Mutating a minibinder against a Rap1a immunity protein domain

The binder covered a mostly helical face of a Rap1a immunity protein domain-containing protein from an Acetobacteraceae bacterium, along with a neighbouring strand and loops. It was a 93-residue minibinder that met this surface with its first and fourth helices and its tail. All structures and binding changes were computed by a predictive model, not measured in the lab.

Target: MQLFRLTLAAVLMADLAFPAPARAQVSREGREFVIEVRNAGELAALCAAKPSDLHYAAKENFCHGFAQGVVSAELERVRAAGAGATRAFCITGDPTRRTTLTEFVRWTDARPGEKNGAPFATLMKFLTQRFPCSTTPRPAVGAPATPAPAR

Starting binder: DDDIVALRRALIYYLEYMNQGISKAEPEFSKASKKFRALFLNDDDDKLEDALDDLIDSAKKLKNKEYRIAILSTIYNSFPDYFDDDYFDEIYE

The predicted pose of the binder on its target:
Amino acid sequence: MQLFRLTLAAVLMADLAFPAPARAQVSREGREFVIEVRNAGELAALCAAKPSDLHYAAKENFCHGFAQGVVSAELERVRAAGAGATRAFCITGDPTRRTTLTEFVRWTDARPGEKNGAPFATLMKFLTQRFPCSTTPRPAVGAPATPAPAR
Amino acid sequence: DDDIVALRRALIYYLEYMNQGISKAEPEFSKASKKFRALFLNDDDDKLEDALDDLIDSAKKLKNKEYRIAILSTIYNSFPDYFDDDYFDEIYE
Repeated sequence: MQLFRLTLAAVLMADLAFPAPARAQVSREGREFVIEVRNAGELAALCAAKPSDLHYAAKENFCHGFAQGVVSAELERVRAAGAGATRAFCITGDPTRRTTLTEFVRWTDARPGEKNGAPFATLMKFLTQRFPCSTTPRPAVGAPATPAPAR
Repeated sequence: DDDIVALRRALIYYLEYMNQGISKAEPEFSKASKKFRALFLNDDDDKLEDALDDLIDSAKKLKNKEYRIAILSTIYNSFPDYFDDDYFDEIYE
């Protein structure tokens, strides 16, 4: 149930396409700018923006901020749910946000079928695959097997 | 749907991220972001719409054009039905 409306108030409005200038937009030049991200392919394109692209800083900030919001919201959900919570992903190795988003772009490019997915859900899917959770992820066999406790 | 609900929760952390970079230069936006976050996290729906209006108004006044575009775009994608069909420039070209 949507309680938020464009029309200020108690009036329920149907969700309409966003084709025209919004009153809530920037007015200095009489023009408003809004980036619309309808799917994961469009999100990945923002994350792949190059410094030569128009509004590169806005695209980069959107991409990095979106990813920060996604990760932080999931981490807080897990923290609030307590020790028994099922995690969607388990970040290891101290990755940077930039490196992770570069991987997201490549992951999406390799999987055209993911591009039509919802932005949040698809980024979460990538994170789940990239940072899987398991109690003994690979029998940590990479570790001294049994190691070797001393390592 | 579930994606829009998740986007709205993520918006709170996005606003915190942006505030770390601009809060000194943009005290009105910082104040509106904190108020919106508090109301959102406490499920105070009665006041949340007014706080969103204040957040959007403060975002429109941001001096840095690229931050203004990024922040307004993030709010739009989380609350698309709040933005009328008044026009805005497409910035992907």

Each step mutated the working design, meaning the best binder so far, and was compared with it.

The first step changed alanine 70 to glycine, removing a fourth-helix methyl group that rested on the target's Ala58. The mutation seemed to diminish predicted affinity and was dropped. Gly70 made no steady contact, and the binder shifted, losing first-helix contacts with the target's Phe120. Glycine probably left a gap and made the helix less stable.

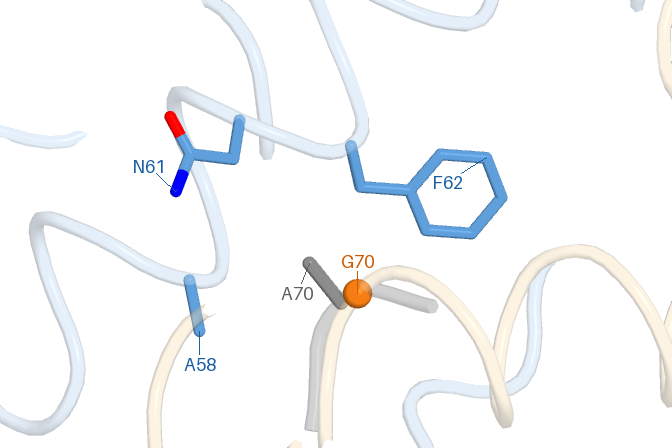
Alanine 70 to glycine near target Ala58, Asn61 and Phe62, with the old side chain gray, the new one orange and target residues blue. Here and below, any dashes link polar atoms that lie close in one sampled model; only those that persist from model to model count as bonds in the text.

The next step combined aspartate 57 to glutamate with threonine 74 to methionine. Asp57, in the third helix, had no steady target contact, while Thr74, in the fourth, only grazed the target's Phe62. The pair was predicted to enhance affinity and entered the working design. The binder shifted, and Met74 lay against the target's Phe62 and Phe66, while Glu57 still made no lasting contact. A long, flexible, nonpolar side chain plausibly suited those aromatic rings, although neither mutation was tested alone.

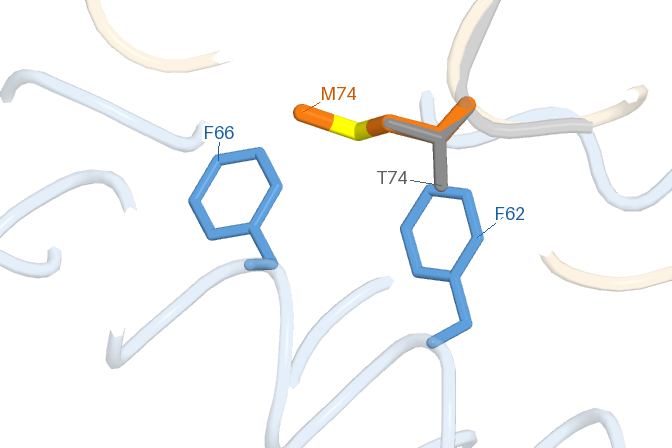
Threonine 74 to methionine beside target Phe62 and Phe66, with the old binder laid onto the new pose.

Then came glutamate 93 to serine, at the binder's tail end, where the glutamate had no stable partner. The modelled binder gripped about as tightly as before, and the working design kept Glu93. Despite a shift in pose, serine found no partner either, which suggested that neither residue contributed much.

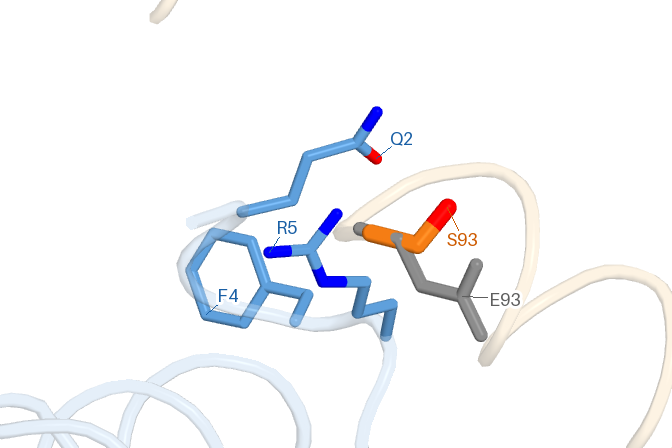
Glutamate 93 to serine with target Gln2, Phe4 and Arg5, the old binder laid onto the new pose.

Tyrosine 76 to phenylalanine removed the hydroxyl from a fourth-helix ring that lay on the target's Val34 and Glu36 and hydrogen-bonded to the latter. Predicted binding was preserved, and the mutation was not adopted. The pose moved, but Phe76 touched both residues without the hydrogen bond, so the ring probably mattered more than its hydroxyl.

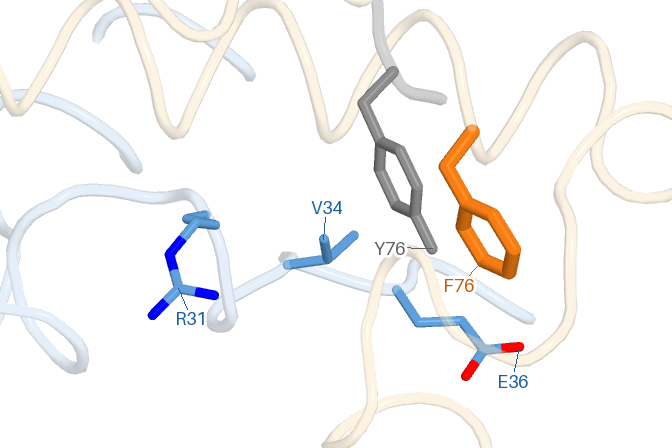
Tyrosine 76 to phenylalanine beside target Arg31, Val34 and Glu36.

Another step paired asparagine 77 to tryptophan with aspartate 86 to asparagine. Asn77, in the fourth helix, hydrogen-bonded to the target's backbone at Ile35 and Val37; Asp86, in a loop, had no steady contact. In the model the pair appeared to impair binding greatly, and it was discarded. Trp77 kept the Ile35 bond and leaned on the target's Glu36, Val37 and Arg38, but the Val37 bond vanished, as did the contacts of the binder's Tyr76. Asn86 remained unengaged. The bulky ring may have crowded its neighbour, though its effect was not isolated.

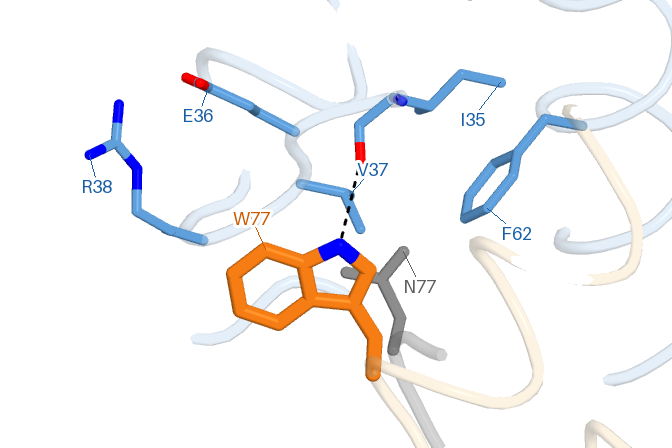
Asparagine 77 to tryptophan among target Ile35, Glu36, Val37, Arg38 and Phe62.

Aspartate 3 to isoleucine was tried with glutamate 93 to tyrosine. Asp3, in the first helix, touched the target's Ala118 and hydrogen-bonded to the backbone of Phe120 and Ala121, while Glu93 was unpartnered. The computed result was no real change in binding, and neither mutation was kept. In a shifted pose, Ile3 retained only the Ala118 contact. Tyr93 reached the target's Ile35, Glu42 and Leu46, hydrogen-bonding to Glu42 and the Glu36 backbone. Gains at one end may have offset losses at the other.

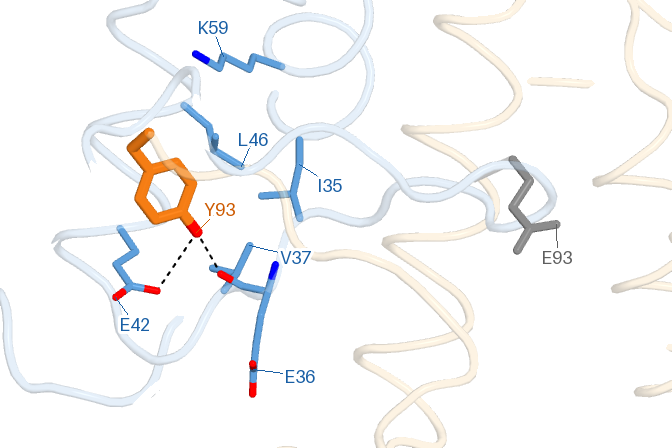
Glutamate 93 to tyrosine near target Ile35, Glu36, Val37, Glu42, Leu46 and Lys59, with the old binder laid onto the new pose.

Isoleucine 69 to threonine altered a fourth-helix residue nestled against the target's Ile35, His55 and Ala58. It seemed to diminish predicted affinity sharply, and Ile69 stayed. The binder shifted, and Thr69 touched the target's Phe33 and Ala58 but not Ile35 or His55. Being smaller and polar, threonine probably filled this largely nonpolar site poorly.

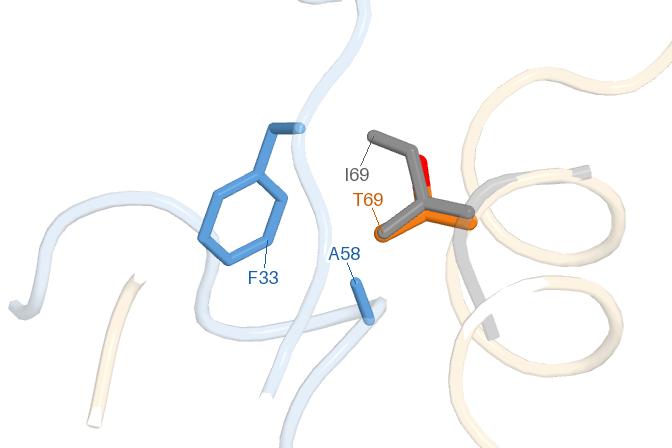
Isoleucine 69 to threonine beside target Phe33 and Ala58, with the old binder laid onto the new pose.

Tyrosine 17 to phenylalanine followed. This first-helix ring sat against the target's Gly65, Gln68 and Arg97 and hydrogen-bonded to the arginine. The mutation was predicted to enhance affinity and joined the working design. Phe17 kept all three neighbours without the hydrogen bond, and the binder's Tyr92 gained a contact with the target's Phe33. Perhaps the bond had not repaid the cost of taking the hydroxyl out of water, though the contacts alone did not settle this.

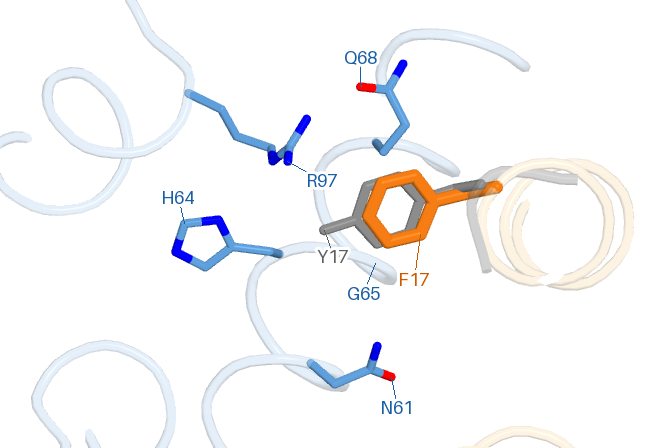
Tyrosine 17 to phenylalanine near target Asn61, His64, Gly65, Gln68 and Arg97.

Arginine 9 to histidine replaced a first-helix residue that only brushed the target's Ala73. The modelled binder gripped far more loosely, so Arg9 was retained. His9 made no steady contact, and the binder's Tyr92 lost its touch on the target's Phe33. These small differences did not explain so large a drop.

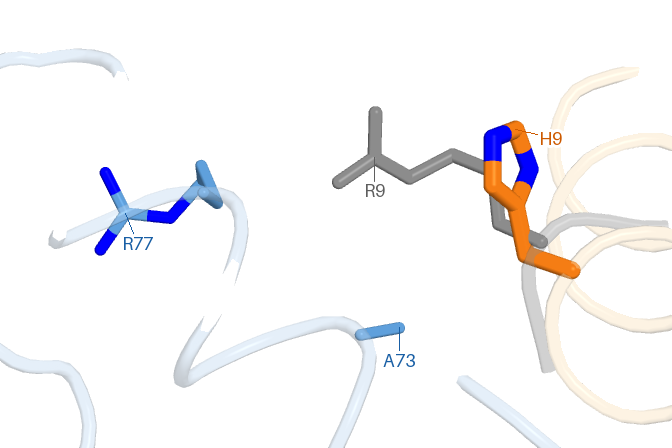
Arginine 9 to histidine near target Ala73 and Arg77.

Asparagine 77 to glutamine lengthened by one carbon the amide that bonded to the target's backbone at Ile35 and Val37. Predicted binding was impaired, and the mutation was set aside. Gln77 touched and bonded to Val37 but lost Ile35. Like tryptophan, it held only one of the two bonds, suggesting that asparagine had the length and shape to make both.

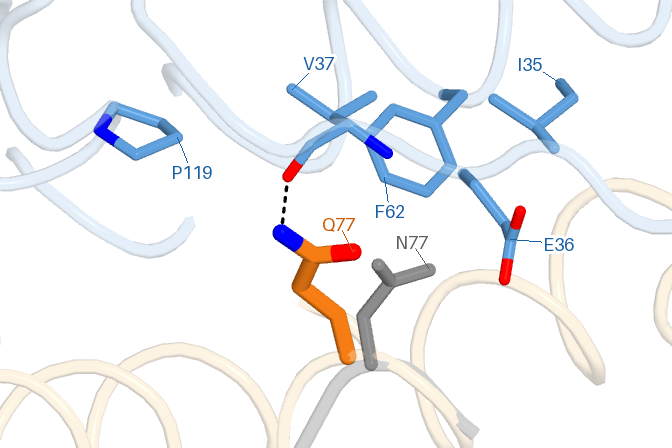
Asparagine 77 to glutamine with target Ile35, Glu36, Val37, Phe62 and Pro119.

The following step joined phenylalanine 17 to tyrosine with glutamate 66 to asparagine. Phe17 lay on the target's Gly65, Gln68 and Arg97. Glu66, in the fourth helix, touched the target's His55, Ala57 and Ala58, hydrogen-bonding to His55 and the Ala58 backbone. The modelled pair appeared to impair binding severely and was rejected. Tyr17 regained its bond to Arg97, while Asn66 lost both hydrogen bonds, and the binder's Ile69 and Ala70 lost contact with the target's His55 and Ala58, respectively. Tyrosine had already ranked below phenylalanine, so both mutations may have contributed.

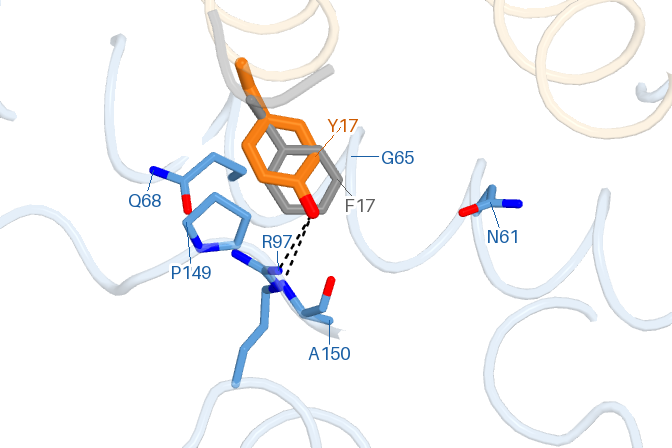
Phenylalanine 17 to tyrosine with target Asn61, Gly65, Gln68, Arg97, Pro149 and Ala150.

Glutamate 66 to lysine came with aspartate 89 to glutamate. Glu66 held its bonds to the target's His55 and Ala58, and Asp89, in the binder's strand, lightly touched the target's Arg31. The prediction was a far worse binder, and the working design stood. In a shifted pose, Lys66 touched only the target's Ala57, while Glu89 formed a salt bridge with Arg31. Lysine cannot accept hydrogen bonds as a carboxylate does, making it the likelier cause, although the two were not separated.

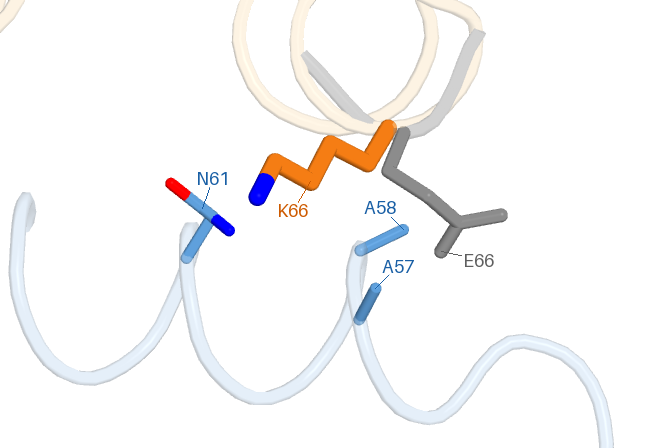
Glutamate 66 to lysine near target Ala57, Ala58 and Asn61, with the old binder laid onto the new pose.

Tyrosine 13 to alanine removed a first-helix ring spread across the target's Ser72, Ala73 and Glu76. It seemed to reduce predicted affinity greatly and was not kept. Ala13 merely grazed the target's Gln68, the binder moved, and its Phe17, Met18 and Met74 each lost a contact. The ring probably both covered surface and steadied the pose.

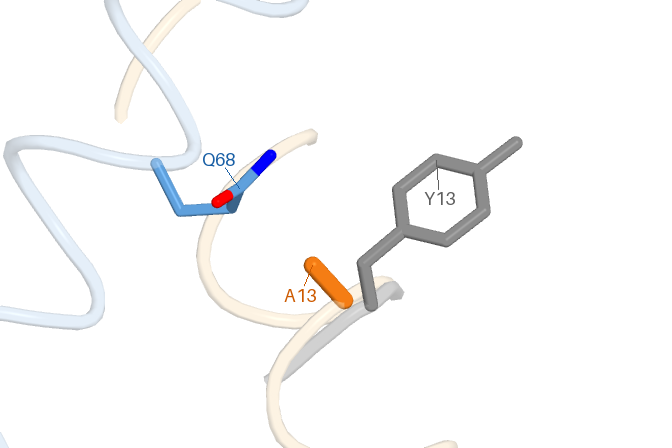
Tyrosine 13 to alanine near target Gln68, with the old binder laid onto the new pose.

Glutamate 66 to isoleucine, made alone, replaced the carboxylate bonded to the target's His55 and Ala58 backbone. It was computed to reduce affinity strongly, so Glu66 remained. Ile66 touched the target's Ala57, Ala58 and Asn61 but made no hydrogen bonds. As with asparagine and lysine, the binder's Ile69 lost the target's His55 and its Ala70 lost Ala58. Glutamate's bonds apparently anchored this stretch of helix.

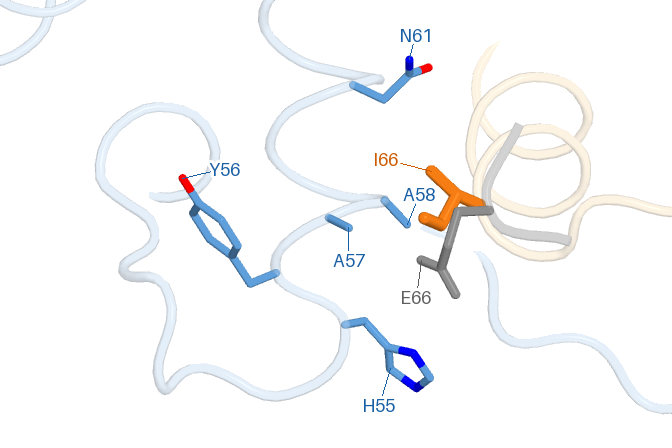
Glutamate 66 to isoleucine beside target His55, Tyr56, Ala57, Ala58 and Asn61.

Aspartate 3 to glutamate lengthened a side chain that by then touched only the target's Ala118. The modelled binder gripped more tightly, and the mutation entered the working design. With a shift in pose, Glu3 lay along the target's Ala118, Pro119 and Phe120 and hydrogen-bonded to the backbone of Phe120 and Ala121. The extra carbon probably let the carboxylate reach the start of that helix, where free backbone amides welcome a negative charge.

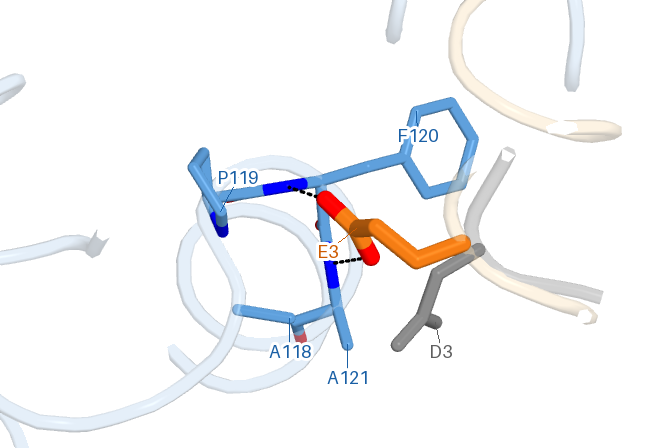
Aspartate 3 to glutamate beside target Ala118, Pro119, Phe120 and Ala121, with the old binder laid onto the new pose.

That design was the overall best, carrying Glu3, Phe17, Glu57 and Met74. It was predicted to bind far better than the start, with a confidently modelled interface.

Final binder: DDEIVALRRALIYYLEFMNQGISKAEPEFSKASKKFRALFLNDDDDKLEDALDDLIESAKKLKNKEYRIAILSMIYNSFPDYFDDDYFDEIYE

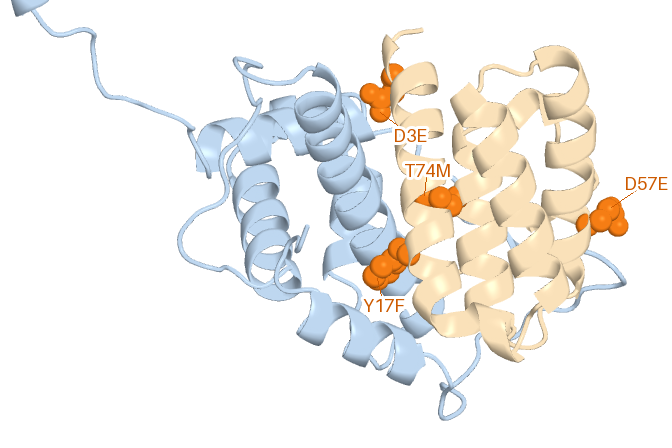
The final complex, with the target pale blue, the binder pale orange and side chains that differ from the start as orange spheres.

The predictions favored polar side chains that fitted the target's backbone closely: the binder's Glu3 at Phe120 and Ala121, its Glu66 at Ala58 and the His55 side chain, and its Asn77 at Ile35 and Val37. Between these anchors they favored nonpolar or aromatic cover, with the binder's Tyr13 over Ser72 and Ala73, Phe17 over Gly65, Ile69 against Ile35 and His55, and Ala70 against Ala58. Met74, against the target's Phe62 and Phe66, also belonged here, although it was only tested alongside Glu57. Arg9 was preferred to histidine for unclear reasons, and in the final model it bonded to the target's Ala73 backbone.

Binder position 76 accepted either ring tried, and position 93 appeared tolerant. The changes to avoid, by these predictions, were shrinking residues 13, 69 or 70, enlarging Asn77, and giving up the carboxylate at 66. Hydrogen bonds were not all alike: those from the tyrosine hydroxyls at 17 and 76 could be given up at no predicted cost.